A binder for this site on a bacterial carbonic anhydrase faces a mixed chemical problem. The surface is mostly helical, with acidic and small polar side chains lying among hydrophobic ones. Oily groups gain from being covered, while polar groups give up water when buried and need partners in return. All structures and binding outcomes here are computed predictions, and none has been tested experimentally.

Target sequence: MNNLLLKVVPDADYTDSNQGILEPSDIVEELKQGFDRFLKNKSHHPHATQARRHQLAGGQHPRVAILACSDSRVPVEVIFDAGFGDLFVIRNAGNTNTFGSAGSIEYAVLDLNVSVLLVMSHQGCGAVKAAYLKNKVFSASLTELVSDIQLGLTSHGINIDDDQSYANACIQHAIITAKSLMETSEPIRAAVTENRLMIQPAFLHIDHLKISWLDPFYGVS

Starting minibinder: MRRDLSPQARFALAKAALIQAIIEAQRTGDKSEARRLFREVLREFSGPDYEWARGYLKFLRKFL

Predicted starting complex, target first:
Amino acid sequence: MNNLLLKVVPDADYTDSNQGILEPSDIVEELKQGFDRFLKNKSHHPHATQARRHQLAGGQHPRVAILACSDSRVPVEVIFDAGFGDLFVIRNAGNTNTFGSAGSIEYAVLDLNVSVLLVMSHQGCGAVKAAYLKNKVFSASLTELVSDIQLGLTSHGINIDDDQSYANACIQHAIITAKSLMETSEPIRAAVTENRLMIQPAFLHIDHLKISWLDPFYGVS
Amino acid sequence: MRRDLSPQARFALAKAALIQAIIEAQRTGDKSEARRLFREVLREFSGPDYEWARGYLKFLRKFL
Repeated sequence: MNNLLLKVVPDADYTDSNQGILEPSDIVEELKQGFDRFLKNKSHHPHATQARRHQLAGGQHPRVAILACSDSRVPVEVIFDAGFGDLFVIRNAGNTNTFGSAGSIEYAVLDLNVSVLLVMSHQGCGAVKAAYLKNKVFSASLTELVSDIQLGLTSHGINIDDDQSYANACIQHAIITAKSLMETSEPIRAAVTENRLMIQPAFLHIDHLKISWLDPFYGVS
Repeated sequence: MRRDLSPQARFALAKAALIQAIIEAQRTGDKSEARRLFREVLREFSGPDYEWARGYLKFLRKFL
């Protein structure tokens, strides 16, 4: 009780005493605790006050960047019970490595000094499903996105001609994307190898609303 | 190839075609078509209008 009372900041967010640097594992634990609150219908809805927004007028200091699918079932602020200034959110179809998403992640790592990047794929991903639909790509941008997913899957031993591989492909896609970011971005790779960034792959189960936390990349790959 | 497309759209389609050739090479073990197409893509997209694409082309070379 005393520690809780001494540490509790009102919902108005009078001060943000949690601006310090946390170990990557502590940041991941905060995400896990937020998800647990969400699952139990005990969300705090933190950092949503006008006072918090005024504190952020001069800039942001999020502790974590999240690359997640744009799928409407993956609202990361809700799932992790996070508020204003807590997360740097990058979302696109299939949580994919593109120039845009990579640039956003590089900004988070280099300019905002985040020490954790969550790469979260999810069950039933439509972009991963599109990688199995050989004749359904229409626009140039969508064709490119799907082709990048296809290459990642096939280069990691997933047979995209076999529909039985789809469920595993959705899981592996988080790991594959994390690897791809390090392979194609020298700043991200350097941050990981120099222990400035931990990349945490994860898989969101939609049917039971559970997260599988996969092996992270930190230090020597 | 449609010449009236934007540089980004032209590259996206060319990249997708190259990736399909790479995937086919993974299936067959024969990289000749992927290598041929890579040379064409390099030639077409090497100018200053495509500087933003060079890193990704460098990455794709790993599969040839």

The binder meets the site through helices 1 and 3. Every substitution is in the binder, and each variant is compared with the parent, the best design so far.

Problem. How does I23→E in helix 1 fare?

Solution. It ranks lower and is discarded. I23 rests against the target's Q150 and T154, but the variant cannot be placed reliably. A carboxylate probably pays too much to shed water where isoleucine sits comfortably.

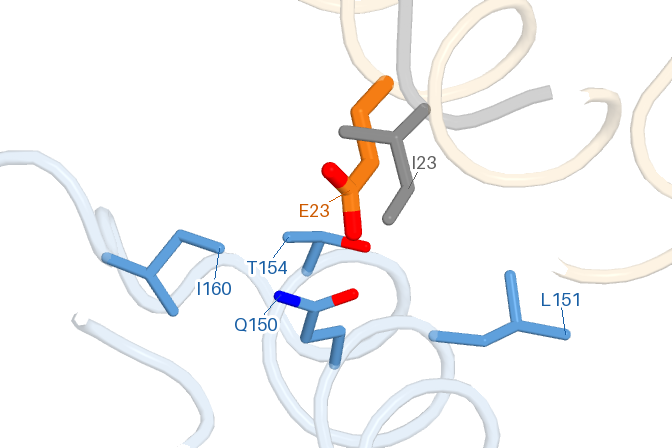
I23→E near target Q150, L151 and T154, with the old side chain gray, the new one orange and target residues blue. Here and below, any dashes link polar atoms that lie close in one sampled model; only those that persist from model to model count as bonds in the text.

Problem. What follows from I22→T/R27→I, both in helix 1?

Solution. Computed binding goes down, so the parent stays. I22 grazes the target's L151, and R27 forms a salt bridge with its D161. The variant's position is uncertain. Isoleucine cannot replace that charge pairing, a plausible cost, though threonine may contribute too.

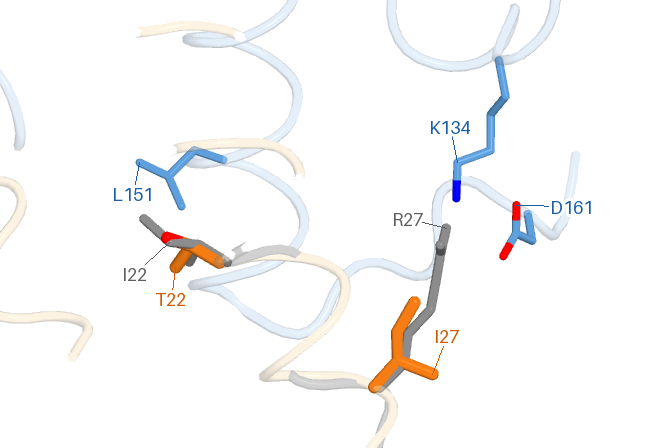
I22→T/R27→I with target K134, L151 and D161.

Problem. What does I19→G/W52→L do?

Solution. This variant is predicted to bind worse and is dropped. In helix 1, I19 covers the target's S147 and L151; in helix 3, W52 lies against its F99. No dependable arrangement emerges for the variant. Both substitutions remove hydrophobic surface, and glycine also tends to destabilize helices.

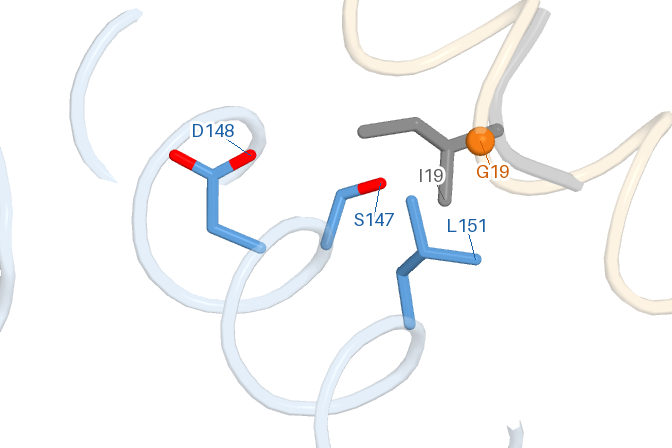
I19→G with target S147, D148 and L151.

Problem. How does Q26→M/F59→R, in helices 1 and 3, compare?

Solution. Computed binding goes up, and this becomes the parent. Q26 hydrogen-bonds to the target's T154 and S155, whereas M26 nestles against them. F59 touches target E183 and T184; R59 keeps the T184 contact, and the binder's K62 gains a salt bridge to E183. Positive charge may suit this acidic spot better than an aromatic ring, but the two substitutions cannot be credited separately.

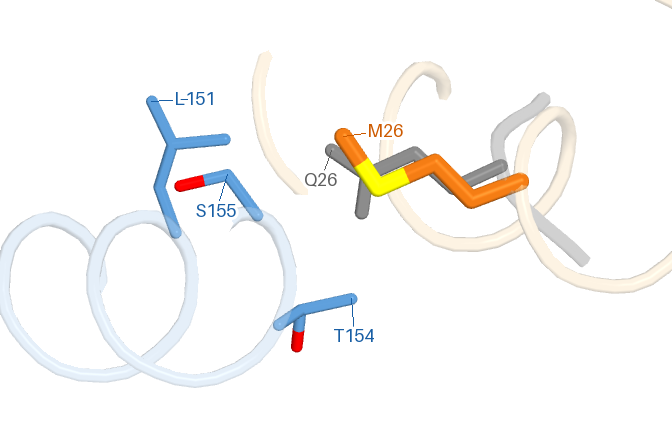
Q26→M with target L151, T154 and S155.

Problem. What happens with A16→R/L60→F?

Solution. The variant ranks far lower and is discarded. A16 in helix 1 just reaches the target's T143 and S147, and L60 in helix 3 brushes its L151. The new complex is too uncertain to read, but either larger side chain could crowd the interface.

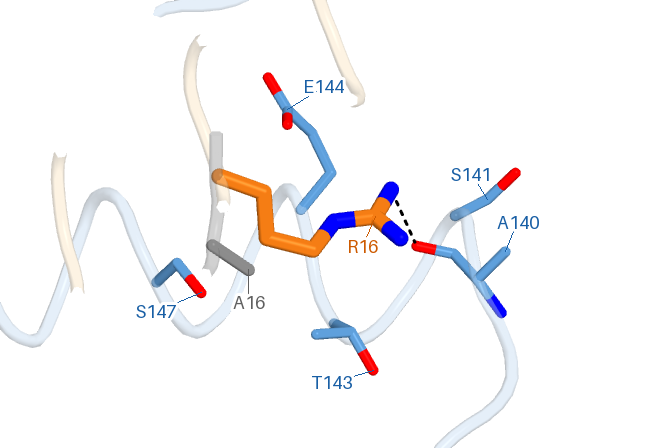
A16→R with target A140, S141, T143, E144 and S147.

Problem. Where does I19→V/W52→L rank?

Solution. It ranks below the parent, which stays. V19 keeps isoleucine's contacts with the target's S147 and L151, but L52 hardly reaches the target's F99. Losing tryptophan's broad ring is the more visible cost, although valine is not tested alone.

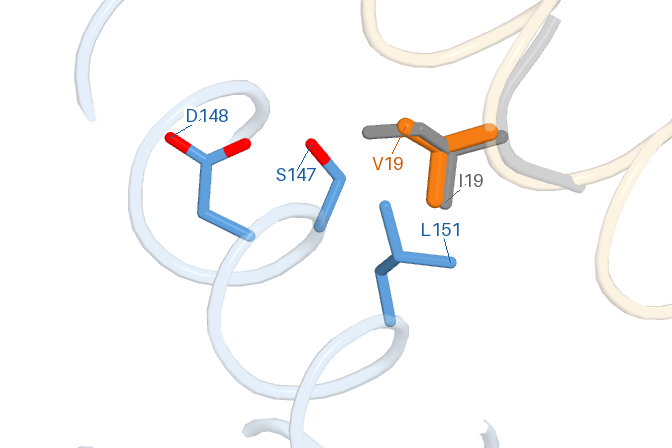
I19→V with target S147, D148 and L151.

Problem. What is the effect of A16→H/R27→Y?

Solution. Computed binding goes down, and neither substitution is kept. H16 makes more contact than alanine, leaning on the target's T143 and hydrogen-bonding to its S147, and the binder's R59 gains a salt bridge to target E183. Y27, however, only skims target K134, N159, I160 and D161. The lost R27 salt bridge may outweigh the gains, or histidine may fit poorly despite its contacts.

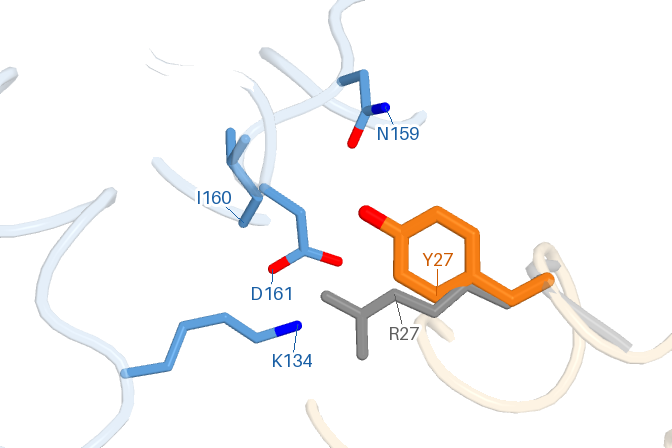
R27→Y with target K134, N159, I160 and D161.

Problem. How does L13→R/I19→G in helix 1 fare?

Solution. It is predicted to bind worse and is set aside. L13 rests on the target's A140 and T143, while R13 merely brushes A140. G19 loses target S147 and scarcely meets L151. The binder's I22 and I23 close in on L151 and its F11 reaches target F99, but its K15 loses a salt bridge to target D148. The rearrangement apparently fails to repay these losses.

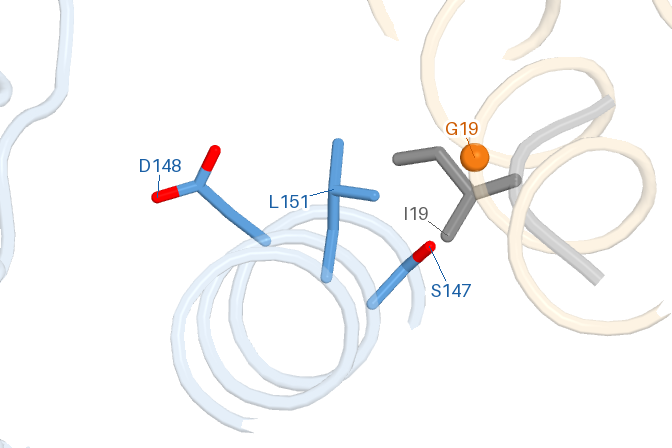
I19→G beside target S147, D148 and L151.

Problem. What does A9→E/I19→N in helix 1 do?

Solution. The variant is predicted to bind better and becomes the parent. E9 settles against the target's A140, which alanine only grazes. N19 retains isoleucine's contacts with target S147 and L151 and adds hydrogen bonds to S147 and D148. The binder's I22 and I23 also close against L151. An amide plausibly suits this spot because it fills space while satisfying polar neighbours, though E9 may share the credit.

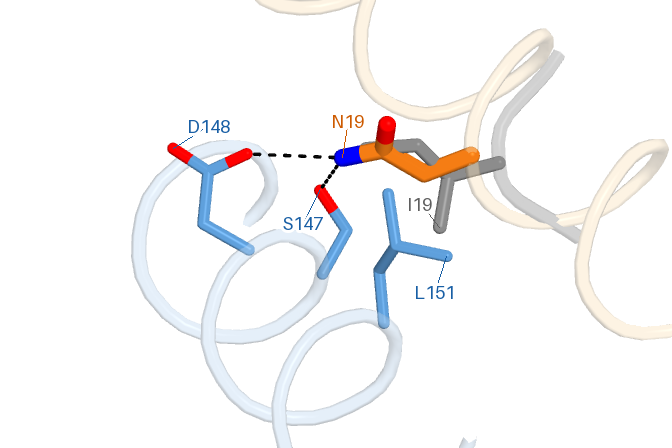
I19→N with target S147, D148 and L151.

Problem. What follows from E9→Q/A12→V?

Solution. Computed binding goes down sharply, so the parent stays. E9 and A12 both touch the target's A140; Q9 has no lasting target contact, and V12 keeps only alanine's other partner, E144. Elsewhere, binder F11, A16 and Y56 gain contacts, while L13, I23 and R59 lose some. So widespread a change suggests that the binder shifts, perhaps pushed by the branched valine.

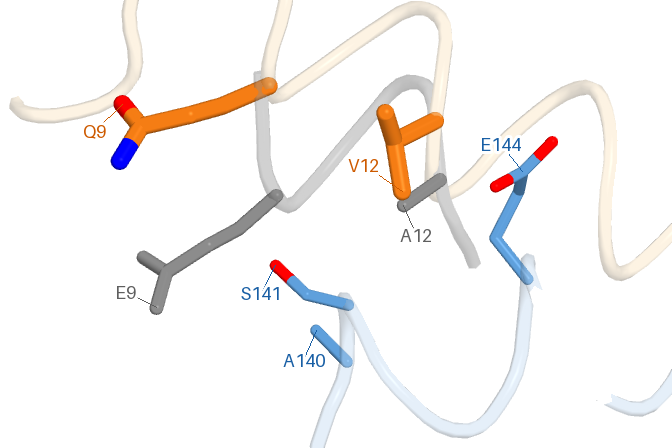
E9→Q/A12→V with target A140, S141 and E144.

Problem. How does A12→I compare?

Solution. It ranks far lower and is dropped. I12 touches the target's S141 as well as alanine's partners A140 and E144, yet binder E9 loses A140 and binder K15 no longer lies snugly against E144. This lone substitution suggests that position 12 has little room: as with valine, extra bulk seems to displace its neighbours.

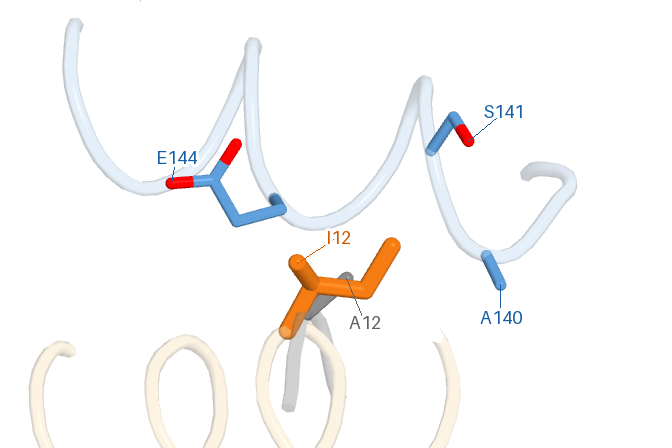
A12→I with target A140, S141 and E144.

Problem. What happens with F11→K/A16→T in helix 1?

Solution. Predicted binding is worse, and the parent is retained. Where F11 brushes the target's E144, K11 lies against it and forms a salt bridge. T16 adds target S147 to alanine's contact with T143. However, binder L13 loses target A140 and T143, and binder Y56 loses target F99. The local gains appear to come at the expense of the wider fit.

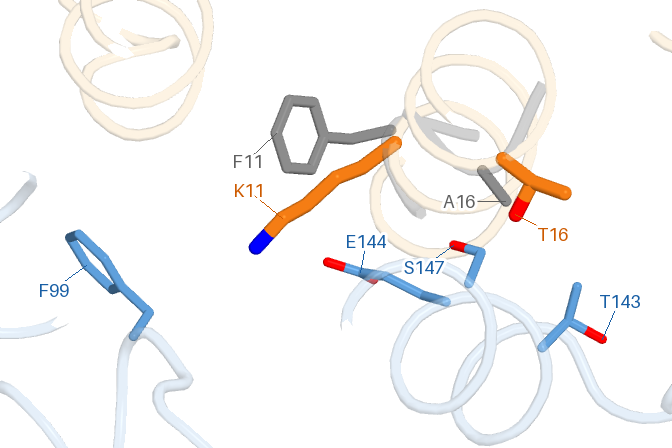
F11→K/A16→T with target F99, T143, E144 and S147.

Problem. Where does N19→I/F63→R rank?

Solution. It ranks lower and is discarded. I19 still covers the target's S147 and L151 but cannot make asparagine's hydrogen bonds. In helix 3, F63 rests on target L151 and S155, whereas R63 only skims L151 and E183. Binder I22 also loses L151, and binder R59 loses its hold on target T184, including a backbone hydrogen bond. Lost polar pairing and thinner hydrophobic cover could both matter.

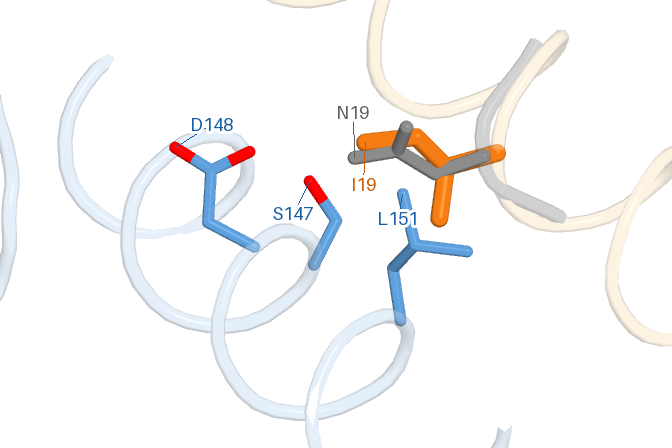
N19→I beside target S147, D148 and L151.

Problem. What is the effect of Y56→I in helix 3?

Solution. Computed binding goes up, and the substitution is carried forward. Both side chains lie against the target's F99, and the only other contact change is that binder A12 loses target A140. The contacts do not explain the gain, but an aromatic ring is evidently not required here.

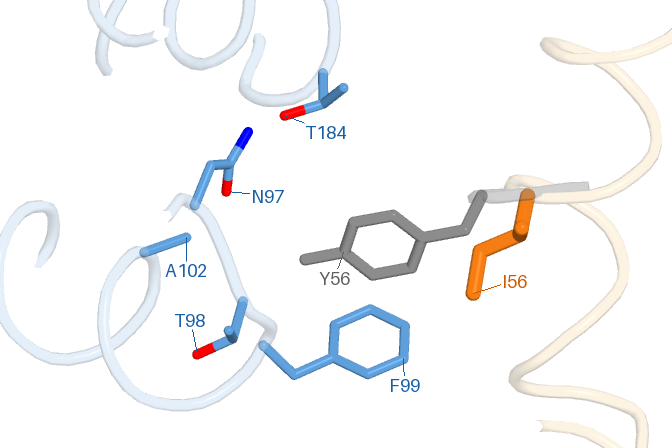
Y56→I with target N97, T98, F99, A102 and T184.

Problem. How does A16→L/I22→D fare?

Solution. It is predicted to bind far worse and is dropped. In the parent, A16 meets the target's T143 and I22 its L151; the variant has no trustworthy placement. Leucine may overfill a tight space, and aspartate puts a charge beside a hydrophobic side chain.

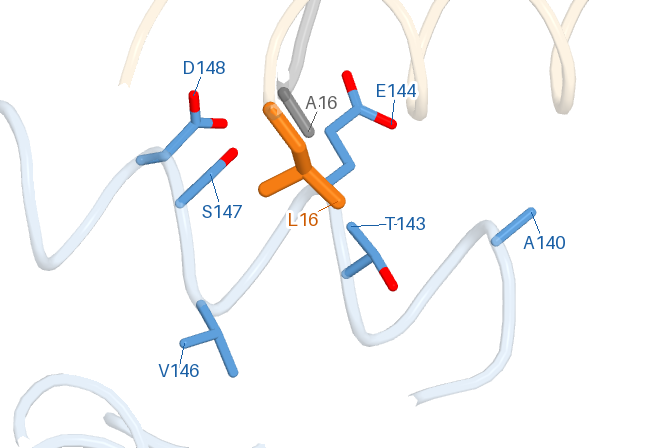
A16→L with target A140, T143, E144, V146, S147 and D148, the variant overlaid on the parent's pose.

The best design overall carries A9→E/I19→N/Q26→M/Y56→I/F59→R. It ranks far higher than the starting design, and its interface is predicted with confidence.

Final sequence: MRRDLSPQERFALAKAALNQAIIEAMRTGDKSEARRLFREVLREFSGPDYEWARGILKRLRKFL

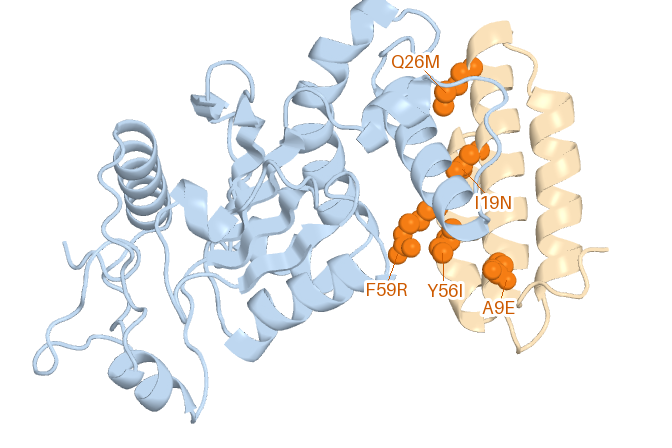
The final complex, with the target pale blue, the binder pale orange and side chains that differ from the start as orange spheres.

The predictions favor a close-fitting helix 1 with small residues at binder positions 12 and 16, facing target E144 and T143. The evidence is direct at 12; at 16, every larger residue ranks lower, but always alongside another substitution. They also favor hydrophobic cover: binder L13 over target A140 and T143, I22, I23 and F63 around target L151, M26 against target T154 and S155, and W52 with I56 on target F99.

Polar groups are favored where they have partners. Binder N19 hydrogen-bonds to target S147 and D148, Q20 to target Q150, and R59 to the backbone of target T184. Binder K15 pairs with target E144 and D148, R27 with target D161, and K62 with target E183. The predictions argue against bulk at binder position 12 and acid at 23 and, less directly, against bulk at 16, acid at 22, glycine at 19, shrinking W52 or removing the charge at 27. A new contact appears worthwhile only if the surrounding fit survives it.